# Reading a minibinder's interface with an HD domain protein

The target surface was built from two helical stretches and their neighboring loops, mixing hydrophobic side chains with acidic ones. It belonged to an HD domain-containing protein from Streptomycetaceae, and a 92-residue minibinder covered it mainly with its first and fourth helices.

Target sequence: MPNLTLDQVEAIAREAHAHQTDKAGRPYAEHIRAVADGVRERGGTDEQIAAAWLHDAIEDGVLSREWLAAAELPEQVKDLVDAMTKRPGEDPESYARRILATPGARLVKEADLAHNADPGRLAVLDEPTRTRLSAKYAAMRRLLGLATA

Starting binder: MNYEKYYTPEELESIKRQAYITAFPILIFWLKKNKKKEEYELVSSYDFRKMSLKELKERREEFKKKLSPETFKEFERILNFLLEVFLKSYIQ

In silico complex, binder last:
């Protein structure tokens, strides 16, 4: 059984998120693509790029853990997606430790944070939301040992 | 265009099975999002990852009879999209 290609992973992610919008009302697939592009720009492997396309699918419930287990994907992709998926009641420190302990996950998370924290994207949100999210993203960057933007 | 002629029977079965097992979790989310509780519970009751293509096709025929026309139309849209994408992904 051949693994799913990056094009197939992209198609799956776009379809799964097709009815979802981000906090600014934009199609959620724009975020997912930007993260995948960001991973590629950071020199990420195809496995990391595939994980970027899928990184919110389980957390948002648009695909299931059962689907991921059955998917024709390398184990590294499955491990990366699992690492990126927040667990119920998990504090940010525990989440960050899992990212740091999972080979390749930090690079994927960095691309995710970079797009989330893009000033142009934050600027269109209302002030309470912008302030809260900016602090959240900055805190996660510190926990992961990433340079301040 | 008929992309199926480029595959062995075994490859084609595998590709179609992948399209089915991907379509069902997407439909399940759509059912939850649209508050279709009874249909959500029906479709969610199966473990599609363990089914052969034949068994998946049998579930499709069951769902054609048991799901509302709206829900079955959405399932077919998802499935046909994935089939097209997966079959086209082979190299010419």
């Amino acid at each position: 059984m051949p693994n799913l290609t990056l094009d197939q992973v992209e198609a799956i992610a776009r379809e799964a998120h097709a009815h979802q919008t981000d906090k600014a009302g934009r199609p959620y697939a724009e975020h997912i693509r930007a993260v995948a592009d960001g991973v590629r720009e950071r020199g990420g492997t195809d496995e990391q790029i595939a994980a970027a396309w899928l990184h919110d699918a389980i957390e948002d419930g648009v695909l299931s853990r059962e689907w991921l287990a059955a998917a024709e994907l390398p184990e590294q992709v499955k491990d990366l997606v699992d690492a990126m998926t927040k667990r119920p009641g998990e504090d940010p420190e525990s989440y960050a430790r899992r990212i740091l302990a999972t080979p390749g996950a930090r690079l994927v998370k960095e691309a995710d944070l970079a797009h989330n924290a893009d000033p142009g994207r934050l600027a269109v949100l209302d002030e309470p939301t912008r302030t809260r999210l900016s602090a959240k993203y900055a805190a996660m960057r510190r926990l992961l040992g990433l340079a301040t933007a | 265009m008929n992309y199926e002629k480029y595959y062995t029977p075994e490859e084609l079965e595998s590709i179609k099975r992948q399209a089915y097992i991907t379509a069902f979790p997407i439909l399940i989310f759509w059912l939850k999002k649209n508050k279709k509780k009874e249909e959500y519970e029906l479709v969610s009751s199966y473990d599609f990852r363990k089914m052969s293509l034949k068994e998946l096709k049998e579930r499709r025929e069951e769902f054609k009879k048991k799901l509302s026309p709206e829900t079955f139309k959405e399932f077919e849209r998802i499935l046909n999209f994935l089939l097209e994408v997966f079959l086209k992904s082979y190299i010419q």

All structures and effects here came from computing and comparing complexes, not from measurement. Each mutant was made from, and compared with, the working design, meaning the best design up to that point.

## Gln18 on helix 1 and Ile78 on helix 4

Q18H put histidine in place of the binder's Gln18, which rested against the target's Glu72. In silico, affinity declined relative to the starting design. The mutant could not be placed reliably on the target, so there were no contacts to explain the drop.

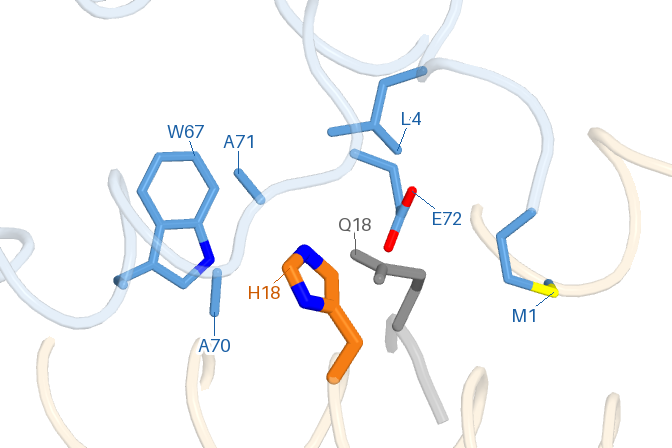
Q18H near the target's Trp67, Ala70 and Glu72, with the old side chain in gray, the new one in orange and target residues in blue. Dashes in these pictures mark polar contacts in a single prediction; only those that persist from model to model count as bonds in the text.

Q18L replaced the same glutamine, beside the target's Glu72, with leucine. Predicted affinity for the target decreased, and the binding position was again uncertain. Since neither a ring nor a hydrocarbon stood in for glutamine, its flexible, hydrogen-bonding amide may have suited this loop of the target. Gln18 stayed.

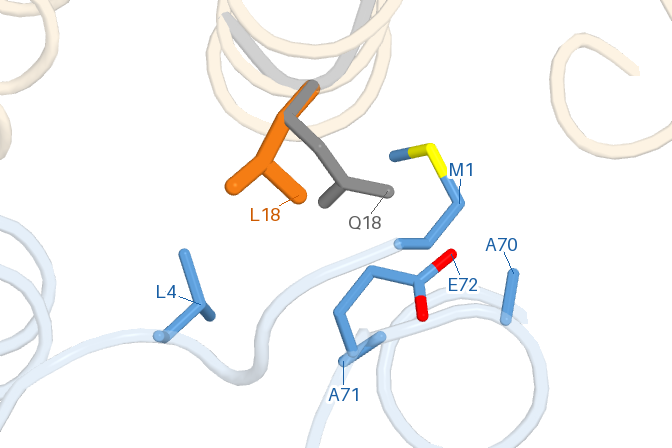
Q18L laid onto the earlier design's pose, near the target's Ala70, Ala71 and Glu72.

On helix 4, I78R swapped an isoleucine that lay against the target's Glu15 for arginine. This mutant was predicted to engage the target far less tightly than the working design. No trustworthy arrangement of the complex emerged. Although arginine can pair with glutamate, this position may have needed a compact hydrophobic side chain, and Ile78 was retained.

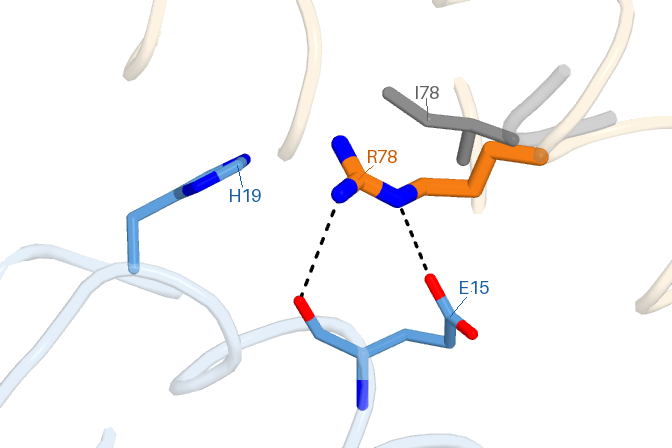
I78R with the target's Glu15 and His19.

## Around the target's Glu15 and Glu66

P25Y and W30R were made together on helix 1. The binder's Pro25 had touched the target's Leu63 and Trp67, while its Trp30 had leaned on the target's His19. The pair amounted to a large upgrade in predicted binding and entered the working design.

The new Tyr25 lay against the target's Glu66 and Trp67. Arg30 kept the His19 contact and added both a salt bridge to the target's Glu15 and a hydrogen bond to that residue's backbone. On helix 4, Phe86 reached the target's Leu4, and its backbone hydrogen-bonded to the target's Gln8. The binder's Ser89 also went from simply touching Gln8 to hydrogen-bonding with it. Tyrosine plausibly offered a broader face and a more regular helix, and arginine a complementary charge, but their contributions could not be separated.

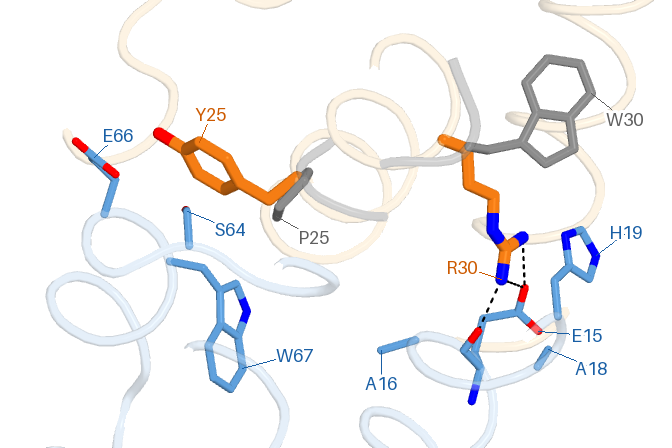
P25Y and W30R with the target's Glu15, His19, Glu66 and Trp67.

R49G removed the side chain of a binder loop arginine that rested on the target's Glu66 and Ala70. The computed effect on affinity was strongly beneficial, and the mutation was carried forward. Gly49 only grazed Ala70, so the contacts did not explain the gain. Glycine may have let the loop relax, or removed bulk that fitted awkwardly despite the nearby negative charge.

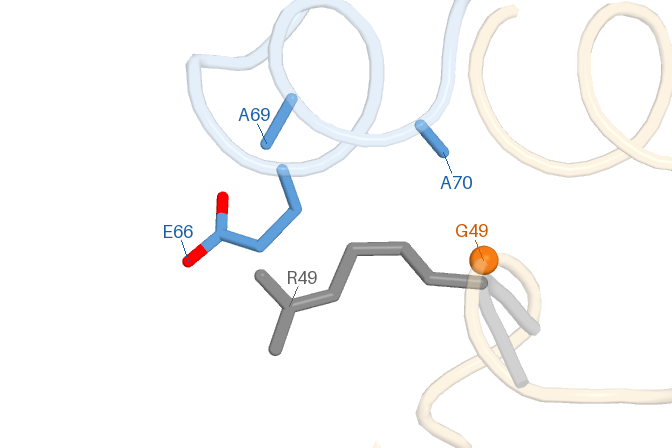
R49G beside the target's Glu66, Ala69 and Ala70.

R77P placed proline in helix 4, where Arg77 had formed a salt bridge with the target's Glu15. In silico, affinity fell far below that of the working design, and the mutant was set aside. Pro77 made no lasting contact with the target. The binder's Ile26 also lost touch with the target's Ala16, and the binder's Glu74 no longer sat near Glu15. Proline lacks the backbone NH that a helix uses for hydrogen bonding, so distortion of helix 4 was a likely cause.

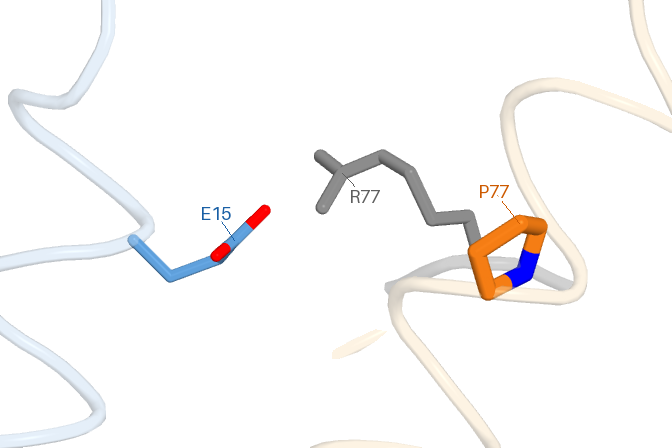
R77P and the target's Glu15.

## The target's Asp60 to Val62 loop

F29A trimmed a helix 1 phenylalanine that covered the target's Gly61 and Val62. Predicted affinity increased, and Ala29 joined the working design. The alanine touched only Val62. A small side chain that favors helices may have let helix 1 sit more comfortably against this loop, even with less contact of its own.

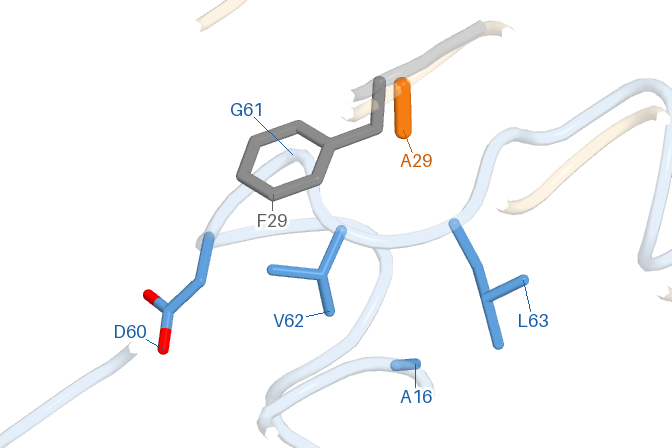
F29A facing the target's Gly61, Val62 and Leu63.

One turn along the helix, K33N changed a lysine that touched the target's Gly61 and hydrogen-bonded to the backbone of its Asp60. The mutant was expected to bind about as tightly as the working design, which kept Lys33. Asn33 bonded to the Gly61 backbone instead, so one polar contact seemed to substitute for another.

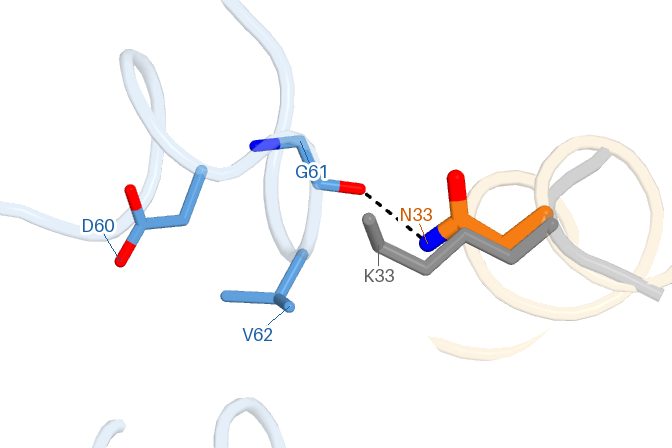
K33N with the target's Asp60, Gly61 and Val62.

## The target's N-terminal edge

S14T added a methyl group to the binder's Ser14, a helix 1 residue in contact with the target's Met1. It came out as neutral for predicted binding and was not adopted. Thr14 touched both Met1 and Pro2 of the target, and the binder's Gln18 reached the target's Leu4. Chain ends are often mobile, which may be why extra contact there added little.

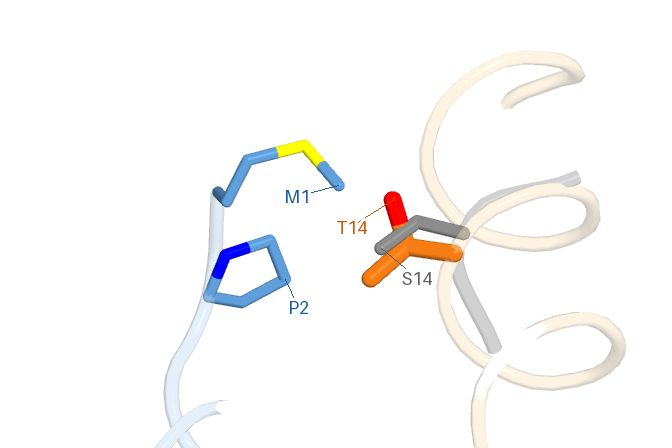
S14T beside the target's Met1 and Pro2.

S89K exchanged a helix 4 serine, hydrogen-bonded to the target's Gln8, for lysine. Essentially no effect on affinity was expected, and Ser89 remained. Lys89 found no stable partner on the target, suggesting that the serine's hydrogen bond had been worth little, as is common where water can compete.

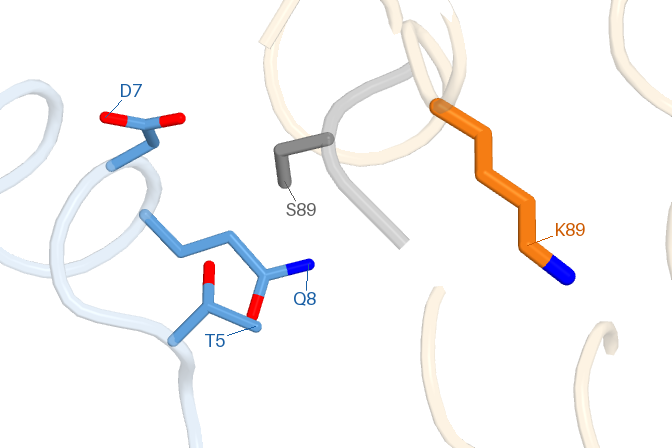
S89K near the target's Thr5, Asp7 and Gln8.

## Where helix 1 meets the target's Glu15 and Ala16

I26K put lysine in place of the binder's Ile26, which nestled against the target's Glu15 and Ala16. Computed affinity declined steeply relative to the working design, so Ile26 stayed.

Lys26 formed a salt bridge with Glu15 and touched the target's Leu63, but no longer met Ala16. The binder's Arg17 gained a salt bridge to the target's Glu72, while its Ser14 and Gln18 reached the target's Pro2 and Leu4, and its Glu74 was no longer close to Glu15. However, Gln18 lost a hydrogen bond to the backbone of the target's Ala70, and the binder's Arg30 came off the target's His19. The new salt bridges probably could not repay the cost of putting a charge in a partly hydrophobic site and shifting the interface.

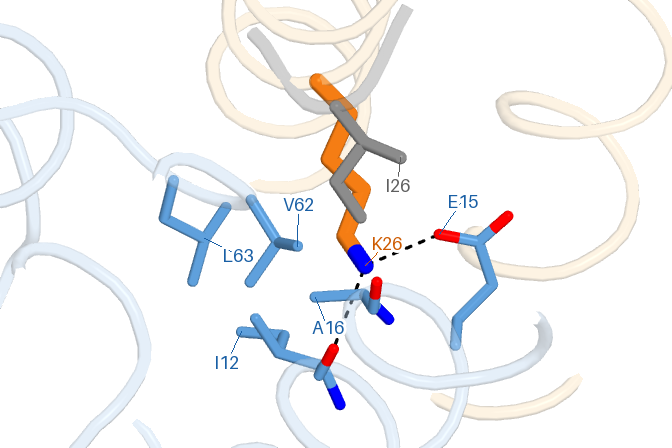
I26K among the target's Ile12, Glu15, Ala16 and Leu63.

I26H and K33R came as a pair, changing that same isoleucine and the lysine that contacted the target's Asp60 and Gly61. Predicted affinity decreased, and neither was kept. His26 touched the target's Ile12, Glu15, Ala16 and Leu63, with hydrogen bonds to the Ile12 and Ala16 backbones. Arg33 merely brushed the target's His19 and Val62. Meanwhile, the binder's Arg30 lost His19 and its Ile78 lost Glu15. The polar ring may have made its contacts at its neighbors' expense, although K33R could have shared the blame.

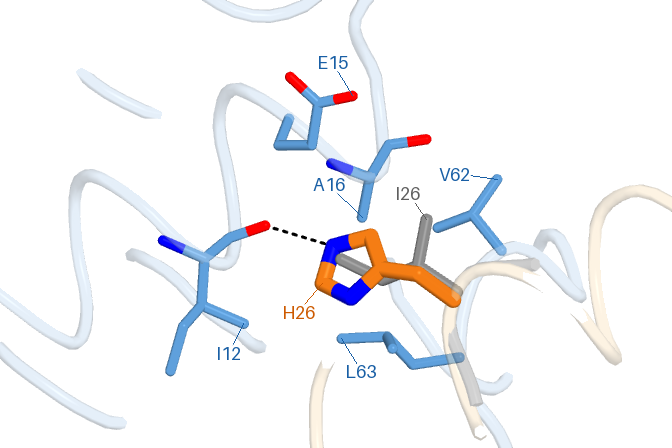
I26H among the target's Ile12, Glu15, Ala16 and Leu63.

R30K and K33V altered the binder arginine that held the target's Glu15 and His19, along with the lysine at the target's Asp60 and Gly61. This mutant was modelled as binding less tightly than the working design and was dropped. Lys30 preserved the salt bridge but neither the backbone hydrogen bond nor the His19 contact, and Val33 had no consistent partner. The binder's Ile26 and Phe81 also parted from the target's Ala16 and Glu15, respectively. Arginine's broad guanidinium group likely supplied more than charge, but neither mutation was tested alone.

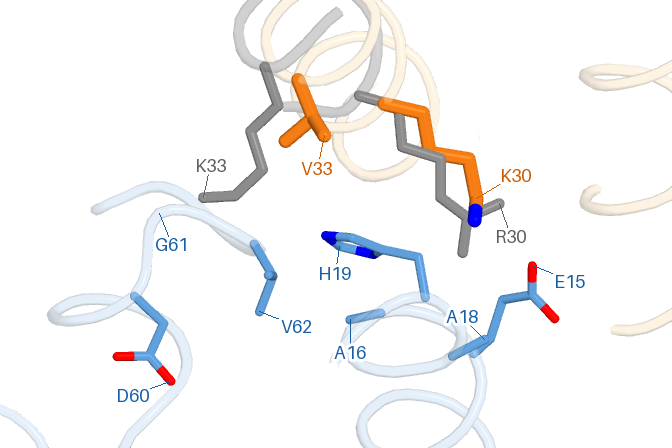
R30K and K33V with the target's Glu15, His19, Asp60 and Gly61.

## Along helix 4 and back to Ser14

R77K substituted lysine for the helix 4 arginine paired with the target's Glu15. The change was neutral for predicted binding, leaving the working design as it was. Lys77 did not hold on to the target, and the binder's Glu74 no longer lay near Glu15. Either the salt bridge mattered little, or its loss was offset by less repulsion between the two glutamates.

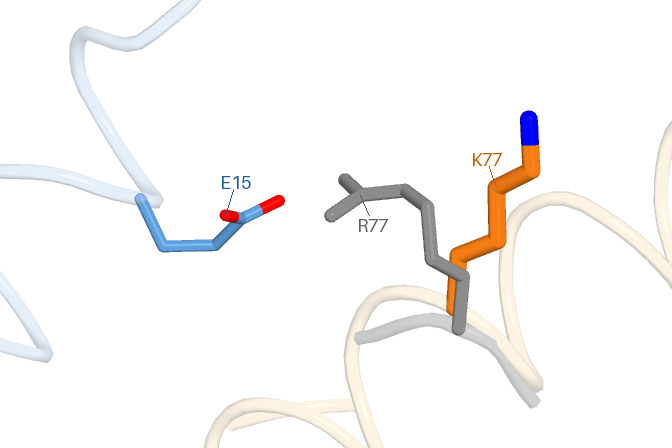
R77K and the target's Glu15.

R77F replaced the same salt-bridging arginine with an aromatic ring. The expected effect on affinity was negligible, and Arg77 was retained. Phe77 only skimmed the target's Glu15, the binder's Glu74 was again clear of that residue, and its Gln18 touched the target's Leu4. With both lysine and phenylalanine tolerated, the proline result looked more like a backbone problem than a missing salt bridge.

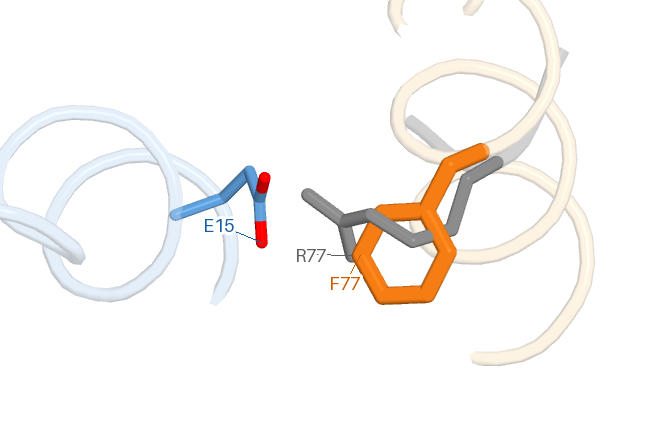
R77F and the target's Glu15.

S14F put phenylalanine where the binder's Ser14 met the target's Met1. In silico, affinity was on par with the working design, so serine stayed. Phe14 left Met1 for the target's Pro2, Asn3 and Glu72, and the binder's Gln18 again reached the target's Leu4. As with threonine, this edge appeared to accept a larger side chain without rewarding it.

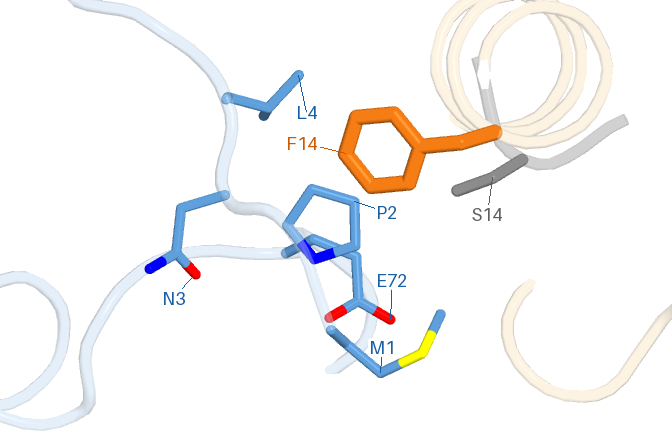
S14F near the target's Met1, Pro2, Asn3 and Glu72.

F81E introduced glutamate on helix 4, where Phe81 lay across the target's Ala11 and Glu15. Predicted affinity was maintained, and the mutation was not taken forward. Glu81 made only glancing contact with Glu15, while the binder's Leu82 picked up Ala11 and its Ser89 met the target's Asp7. Those neighbors may have compensated for the missing ring.

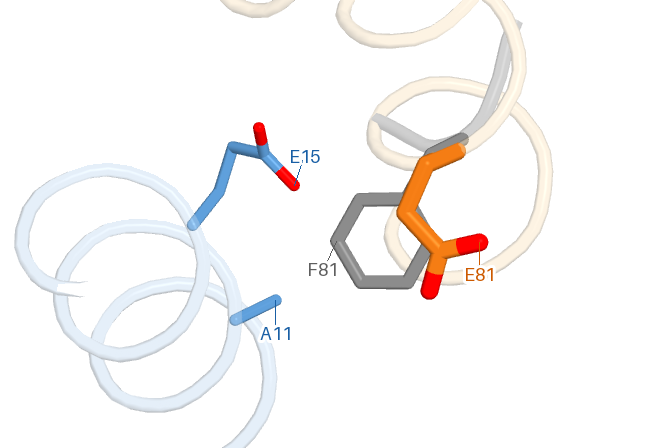
F81E with the target's Ala11 and Glu15.

## The whole interface

The best design in the series carried P25Y, F29A, W30R and R49G. It was predicted to bind far better than the starting design, with a confidently modelled interface.

Final binder: MNYEKYYTPEELESIKRQAYITAFYILIARLKKNKKKEEYELVSSYDFGKMSLKELKERREEFKKKLSPETFKEFERILNFLLEVFLKSYIQ

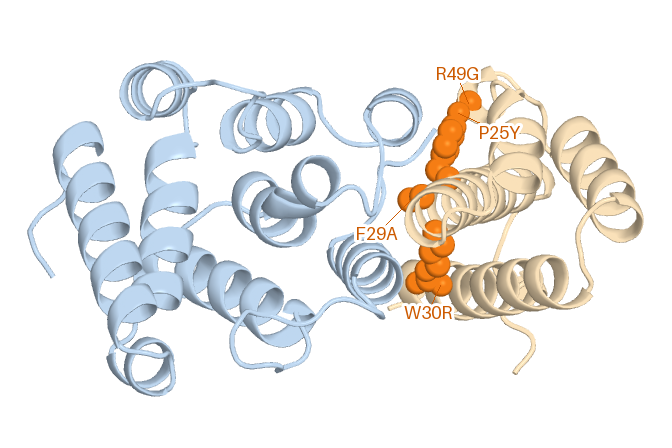
The final complex, with the target in pale blue, the binder in pale orange and the side chains that differ from the start as orange spheres.

The predictions favored a binder whose helix 1 offered an amide at position 18, where glutamine hydrogen-bonded to the backbones of the target's Ala70 and Glu72, a hydrophobic isoleucine at 26 and a small residue at 29. They also favored the combination of tyrosine at 25, against the target's Glu66 and Trp67, and arginine at 30, against its Glu15 and His19. Elsewhere on the binder, isoleucine was strongly preferred to arginine at 78, as was glycine at loop position 49. The binder's Thr22, Leu82, Val85 and Phe86 together covered the target's Leu4, Ala11, Ile12 and Trp67, though these positions were never varied.

Binder positions 14, 77, 81 and 89 tolerated quite different side chains, and 33 accepted asparagine. The predictions argued against proline at 77 in helix 4, histidine or leucine at 18, and positive charge at 26 or 78, however close the target's Glu15 lay. Overall, they favored meeting that glutamate with an arginine from position 30 while keeping the two isoleucines packed beside it.